An isoleucine lies exposed on a helix of the Methylobacterium flagellar protein FlaF, offering a hydrophobic surface amid charged neighbours. FlaF is the target here, and the binder is a 120-residue nanobody. All structures and binding effects described are computed, and none is measured.

Target sequence: MSYGASAYARVAQTALSPREAEAAVLIKAAGRLQTIQEDWQNQSGALNEALNFNQKVWTIIAGAATAPESQLPIEIKTSIAELSTFVFKRMIDTMIDPKAEKLSALININHQIAAGLRT

Starting nanobody: QVQLVETGGGLVQAGGSLRLSCAASGNILSIIYAGWFRQAPGKQRELVAAIFGDGETKYADSVKGRFTISRDNTKGSVYLQMNSLKPEDTAVYYCAAPIKDTSGIIGQYWGRGTQVTVSS

A model of the two together, with the target as the first chain:
Amino acid sequence: MSYGASAYARVAQTALSPREAEAAVLIKAAGRLQTIQEDWQNQSGALNEALNFNQKVWTIIAGAATAPESQLPIEIKTSIAELSTFVFKRMIDTMIDPKAEKLSALININHQIAAGLRT
Amino acid sequence: QVQLVETGGGLVQAGGSLRLSCAASGNILSIIYAGWFRQAPGKQRELVAAIFGDGETKYADSVKGRFTISRDNTKGSVYLQMNSLKPEDTAVYYCAAPIKDTSGIIGQYWGRGTQVTVSS
Repeated sequence: MSYGASAYARVAQTALSPREAEAAVLIKAAGRLQTIQEDWQNQSGALNEALNFNQKVWTIIAGAATAPESQLPIEIKTSIAELSTFVFKRMIDTMIDPKAEKLSALININHQIAAGLRT
Repeated sequence: QVQLVETGGGLVQAGGSLRLSCAASGNILSIIYAGWFRQAPGKQRELVAAIFGDGETKYADSVKGRFTISRDNTKGSVYLQMNSLKPEDTAVYYCAAPIKDTSGIIGQYWGRGTQVTVSS
């Protein structure tokens, strides 16, 4: 599902536009959360670090979307603004009451936004 | 430059109350959410309460019914009212927020913390 995530990522990051770099980091954050979700019993100790990483990514994405110089289509800007509140709320809720199923929305949103940034 | 400063900590007897304040200053355009975290000696920092732009709040189970987070949008301040304090509430309390400055840059900011000590 990710666009050549392992060996491809280092080369693509040096050749990609800023929007492609944002998409790649969203996919990376989703991948870390997915690894934890799929092996919750052994990996849930890494949950808060993975959520903090996703929070840093979304802080950057939300900042980019609201910046005056942003070239993103208005529909994408609006979607990012609306979703950022949900993402931050879900991350806080998951930190307070950890459950693997709460990660699904975060993973899915990251993939959807990353796909939008690439089109 | 954006700064967060906590005040209101101190020593209080069990059953007492304290009100913490977090003042945000600098070139602030908007705040997505504000949260209070705490860290007791030898423990990891934990989220205590959060308030979002739409007014929704969330609380750790250990403080529900005793703590109230609120925000004064006019002053740009965030508060944590702590009632019925227990010795296990003893910690350094930090406010934190993702803040958009007037240059459009969003960063995650933390205050320096304020000590709360609850004696039995």

Numbering runs sequentially along each chain and follows no antibody scheme. The isoleucine is the target's Ile92, initially surrounded by the binder's Tyr33, Leu47 and Phe52. Each trial mutates the parent sequence, meaning the best design so far.

## Trial 1: positions 33 and 34

The mutations, both in CDR1, are tyrosine 33 to tryptophan and alanine 34 to serine. Tyr33 hydrogen-bonds to the target's Gln55 and rests against its Phe88 and Ile92; Ala34 makes no lasting contact.

Think of the pair as a large upgrade to predicted binding; both are carried forward. The nanobody shifts, and Trp33 lies against the same target residues without the hydrogen bond. The binder's Ala50 reaches Ile92, and its Lys100 pairs with the target's Glu69. The broader ring may cover the hydrophobic patch better, although Ser34, still out of contact, could contribute indirectly.

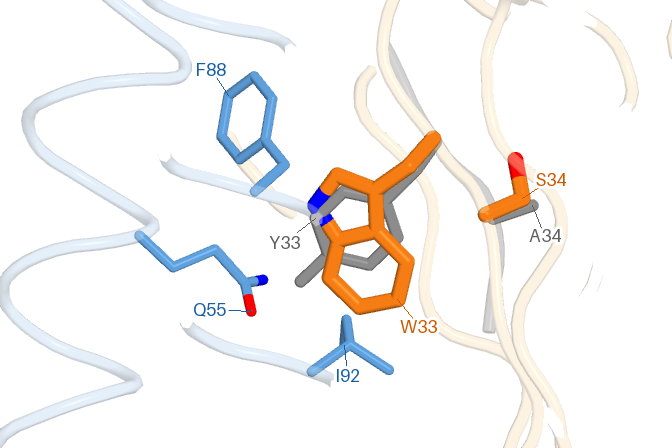
Tyrosine 33 to tryptophan and alanine 34 to serine by the target's Gln55, Phe88 and Ile92, with the old binder overlaid on the new pose (old side chains gray, new orange, target residues blue). Dashes in these pictures mark polar contacts in a single prediction; the text counts only contacts that most of the models share.

## Trial 2: position 107

The mutation is glycine 107 to aspartate, in CDR3. Gly107 only grazes the target's Thr59.

With aspartate here, the model suggests a better binder than the parent sequence, and the mutation is kept. Asp107 forms a salt bridge with the target's Lys56, the likely source of the gain. As the pose adjusts, the binder's Trp33 trades packing on Gln55 and Phe88 for Met91, and its Pro98 settles against Gln55.

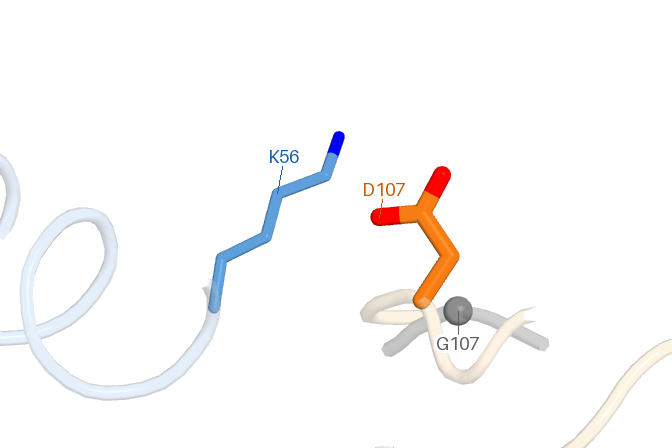
Glycine 107 to aspartate by the target's Lys56, with the old binder overlaid on the new pose.

## Trial 3: position 106

Isoleucine 106 to methionine alters a CDR3 residue that leans on the target's Thr59.

When methionine is introduced, predicted binding declines sharply, and the parent sequence stands. Met106 still touches Thr59, but the neighbouring Asp107 loses its salt bridge, and the binder's Trp33 and Pro98 lose packing. Isoleucine's compact, branched side chain may brace the loop in a way flexible methionine cannot.

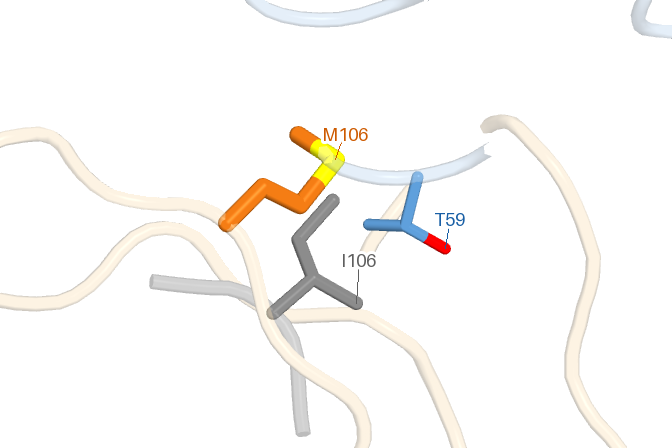
Isoleucine 106 to methionine by the target's Thr59.

## Trial 4: positions 33 and 58

Tryptophan 33 to tyrosine accompanies lysine 58 to asparagine, in CDR2. Trp33 now hydrogen-bonds to the target's Gln55 and touches Met91 and Ile92; Lys58 lies along Ile92 and pairs with the target's Asp93.

Should both mutations be made, recognition is expected to deteriorate greatly, so neither is kept. Tyr33 retains the hydrogen bond but misses Met91. Neutral Asn58 touches Ile92 and Ile96 but cannot form a salt bridge, and Asp107 loses its own in the shifted pose. Either mutation could be responsible.

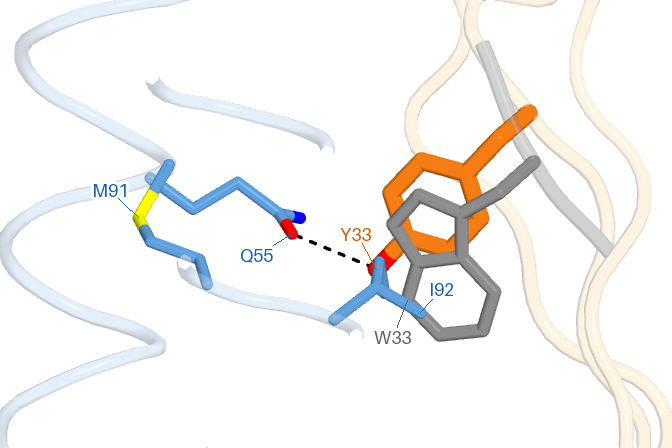
Tryptophan 33 to tyrosine by the target's Gln55, Met91 and Ile92.

## Trial 5: positions 59 and 107

The mutations are tyrosine 59 to isoleucine, in CDR2, and aspartate 107 to glycine. The binder's Tyr59 brushes the target's Ile96, while Asp107 pairs with the target's Lys56.

This variant should, by prediction, bind far less avidly than the parent sequence, and is dropped. Ile59 remains peripheral, Gly107 forfeits the salt bridge, and Trp33 loses its hydrogen bond as the nanobody moves. Trial 2 points to the missing aspartate as one cause, though Ile59 may add to the loss.

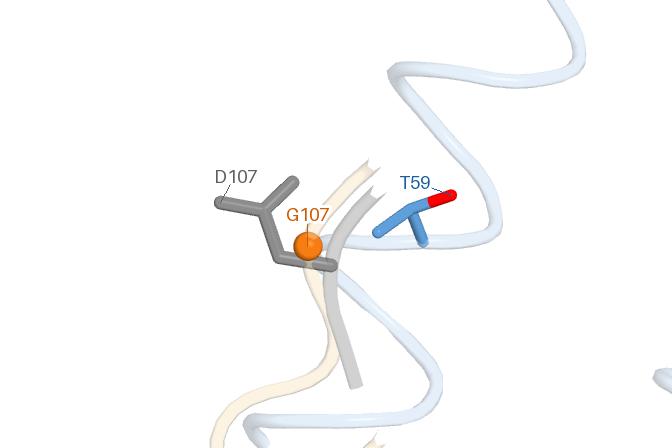
Aspartate 107 to glycine by the target's Thr59, with the old binder overlaid on the new pose.

## Trial 6: positions 54 and 59

Aspartate 54 to methionine and tyrosine 59 to threonine both fall in CDR2. Asp54 forms a salt bridge with the target's Lys89, and Tyr59 skims its Ile96.

The pair probably leaves the modelled binder holding less tightly, and is set aside. Met54 finds no stable partner, the binder's Glu56 stops packing against Lys89, and Thr59 of the binder stays marginal. Lost charge pairing is a plausible cause, but the mutations are not separated.

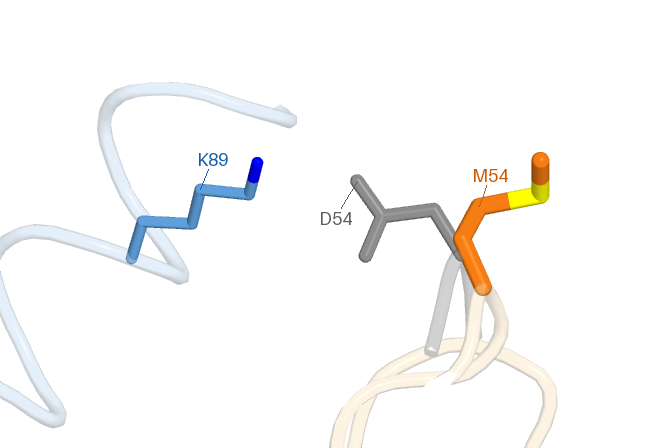
Aspartate 54 to methionine by the target's Lys89.

## Trial 7: positions 107 and 108

Aspartate 107 to phenylalanine comes with glutamine 108 to asparagine. In the parent sequence, these CDR3 residues pair with the target's Lys56 and hydrogen-bond to its Gln55, respectively.

Think of this as a large downgrade to predicted binding; neither mutation survives. No reliable pose emerges, so new contacts are unknown. Phenylalanine removes a charge and asparagine shortens an amide's reach, and either could upset this polar patch.

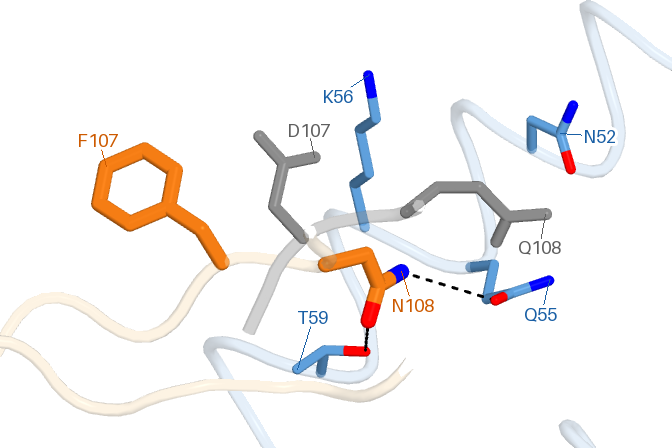
Aspartate 107 to phenylalanine and glutamine 108 to asparagine, with the target's Asn52, Gln55, Lys56 and Thr59.

## Trial 8: position 106

Isoleucine 106 to glutamine replaces the side chain resting on the target's Thr59.

Glutamine here gives what is likely a far poorer binder in the model, so isoleucine stays. Gln106 still meets Thr59, but the pose moves and the binder's Trp33 and Pro98 lose packing, as with methionine. Both replacements are longer and unbranched at the base, which suggests that shape matters here.

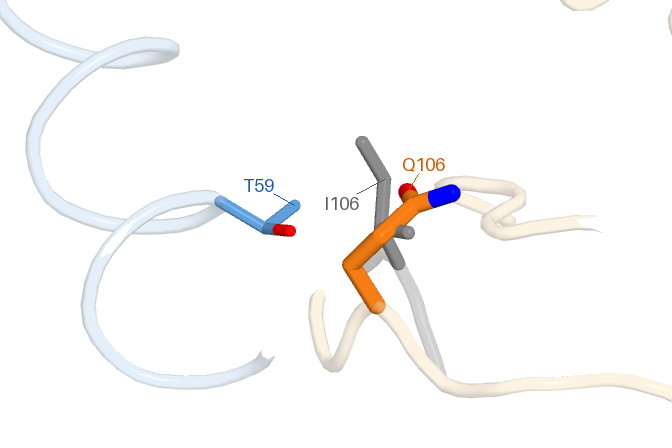
Isoleucine 106 to glutamine by the target's Thr59.

## Trial 9: position 98

The mutation is proline 98 to glutamine, in CDR3. Pro98 sits against the target's Gln55.

When glutamine enters the parent sequence here, computed binding declines, and it is not retained. Gln98 hydrogen-bonds to the target's Gln55 and Thr59 and touches Phe88. However, the pose shifts: the binder's Trp33 loses its own bond to Gln55, and its Leu47 leaves Met95. The new hydrogen bonds may not repay these losses and the cost of stripping water from an amide.

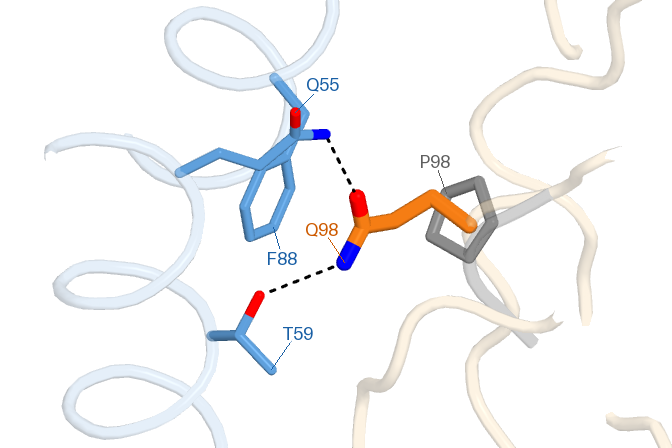
Proline 98 to glutamine by the target's Gln55, Thr59 and Phe88, with the old binder overlaid on the new pose.

## Trial 10: position 58

Lysine 58 to tryptophan replaces a residue that touches the target's Ile92 and pairs with its Asp93.

Should this mutation be made, predicted recognition deteriorates severely, so lysine remains. The variant cannot be placed on the target with confidence. Like asparagine in trial 4, tryptophan offers Asp93 no positive charge, and its bulk may also crowd the helix.

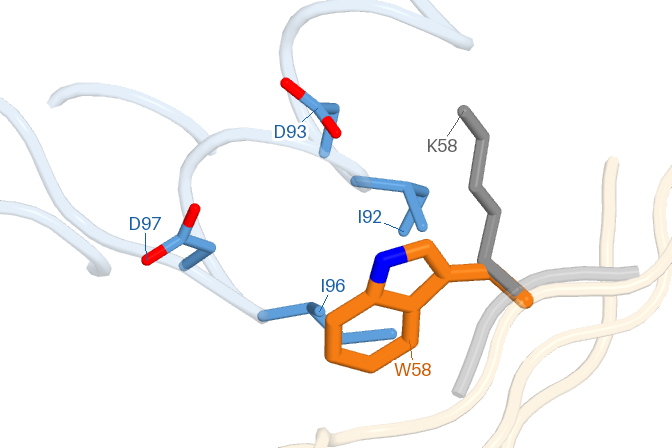
Lysine 58 to tryptophan, with the variant overlaid on the earlier pose by the target's Ile92, Asp93, Ile96 and Asp97.

## Trial 11: position 98

Proline 98 to phenylalanine exchanges the small ring next to the target's Gln55 for an aromatic one.

The binder with phenylalanine is expected to bind less avidly than the parent sequence, which is retained. Phe98 touches the target's Gln55 and Thr59 but not Phe88, while the binder's Trp33 leaves Met91 and its Leu47 leaves Met95. The ring may be too large to sit without disturbing its neighbours.

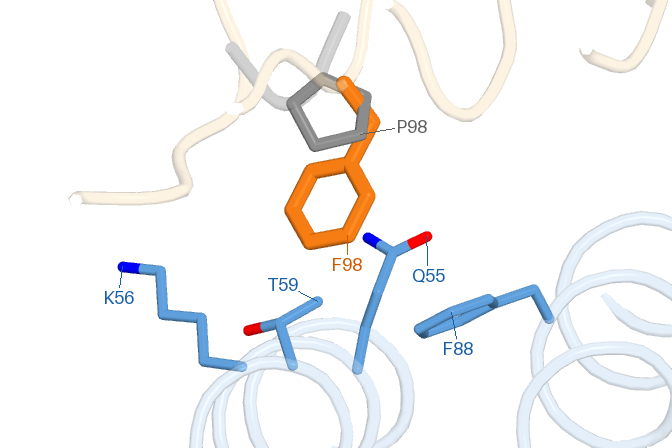
Proline 98 to phenylalanine by the target's Gln55, Lys56, Thr59 and Phe88.

## Trial 12: position 98

Proline 98 to leucine puts a branched side chain where proline meets the target's Gln55.

Leucine probably leaves the modelled binder holding more tightly, and joins the parent sequence. Leu98 contacts both Gln55 and Phe88. The binder's Lys100 gains a hydrogen bond to the target's Thr66, and its Ile106 reaches Ala62. Trp33 again leaves Met91, so that contact appears dispensable. Leucine seems to fill the space without glutamine's polarity or phenylalanine's bulk.

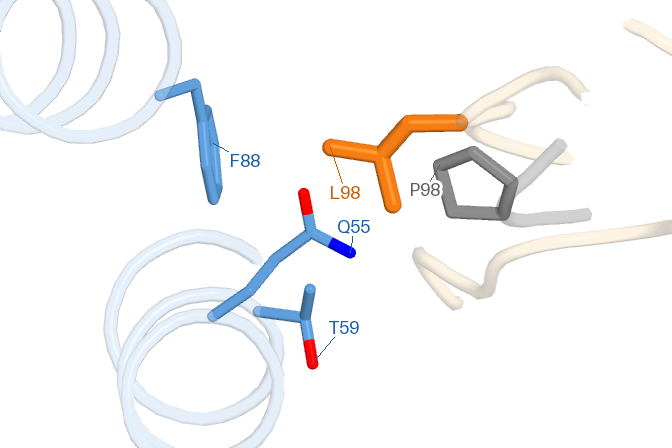
Proline 98 to leucine by the target's Gln55, Thr59 and Phe88.

## Trial 13: position 52

The mutation is phenylalanine 52 to methionine, in CDR2. Phe52 lies against the target's Lys89 and Ile92.

Think of it as neutral for predicted binding; the parent sequence stands. Met52 covers the same residues, suggesting that nonpolar bulk suffices without an aromatic ring.

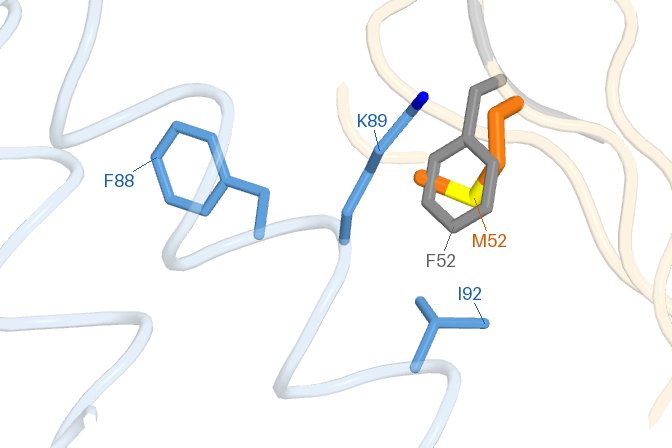
Phenylalanine 52 to methionine by the target's Phe88, Lys89 and Ile92.

## Trial 14: positions 52 and 107

Phenylalanine 52 to aspartate is combined with aspartate 107 to proline. Phe52 covers the target's Lys89 and Ile92, and Asp107 pairs with its Lys56.

These mutations make for a far poorer predicted binder, and both are discarded. The model yields no dependable pose. Asp52 would put charge against hydrophobic Ile92, while Pro107 removes a salt bridge and constrains the backbone; their shares are unknown.

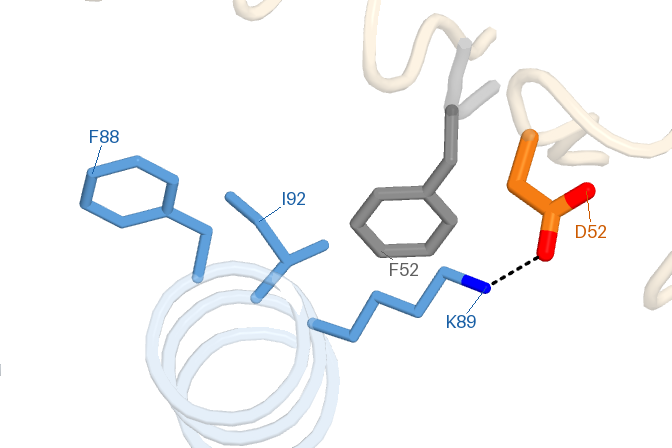
Phenylalanine 52 to aspartate, with the target's Phe88, Lys89 and Ile92.

## Trial 15: position 108

Glutamine 108 to glutamate charges a CDR3 residue that hydrogen-bonds to the target's Gln55.

When glutamate is introduced, predicted binding holds steady, and the parent sequence is unchanged. Glu108 preserves the bond, presumably because it has the same reach and can accept hydrogen bonds too.

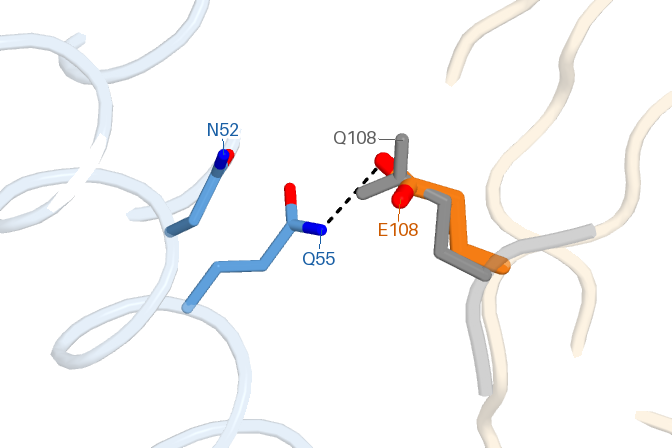
Glutamine 108 to glutamate by the target's Asn52 and Gln55.

## Trial 16: position 56

Glutamate 56 to aspartate shortens a CDR2 residue paired with the target's Lys89.

Should this mutation be made, recognition is expected to continue essentially unaltered, and it is not adopted. Asp56 keeps the salt bridge, probably because the flexible lysine accommodates either length.

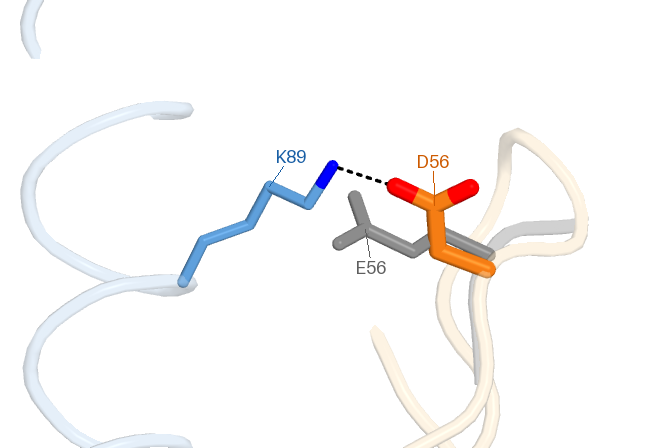
Glutamate 56 to aspartate by the target's Lys89.

## The resulting design

The best design is that of trial 12, carrying Trp33, Ser34, Leu98 and Asp107. Its interface is modelled with confidence, and it is predicted to bind far better than the starting nanobody.

Final sequence: QVQLVETGGGLVQAGGSLRLSCAASGNILSIIWSGWFRQAPGKQRELVAAIFGDGETKYADSVKGRFTISRDNTKGSVYLQMNSLKPEDTAVYYCAALIKDTSGIIDQYWGRGTQVTVSS

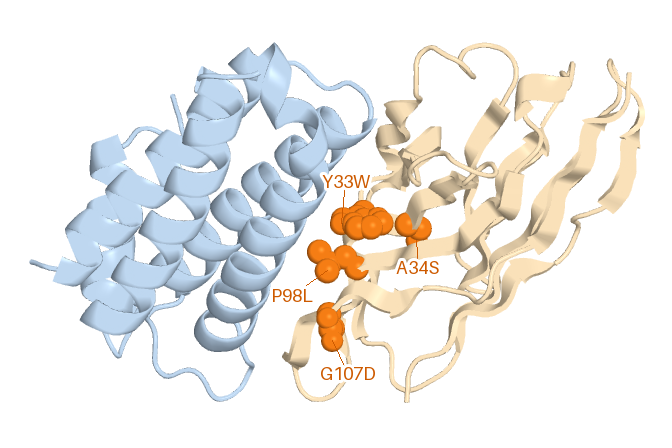
The final complex, with the target pale blue, the binder pale orange and the side chains that differ from the start as orange spheres.

## What FlaF wants from a binder

The predictions favor nonpolar cover for the target's Phe88, Ile92, Met95 and Ile96. The binder supplies it through Ile32, Trp33, framework residues Phe37 and Leu47, phenylalanine or methionine at 52, and Leu98. Fit matters: leucine is preferred at 98, and isoleucine at 106, against the target's Thr59, Ala62 and Gly63.

Around this core they favor complementary charges: Asp107 for the target's Lys56, Lys58 for its Asp93, and acids at 54 and 56 for its Lys89, though the evidence for 54 comes from a paired mutation. Glutamine or glutamate at 108 suits the target's Gln55, which also hydrogen-bonds to the binder's Trp33.

The predictions argue against removing these salt bridges, placing methionine or glutamine at 106, or putting an amide or aromatic ring at 98. An added hydrogen bond is no sure gain when it displaces contacts already in place.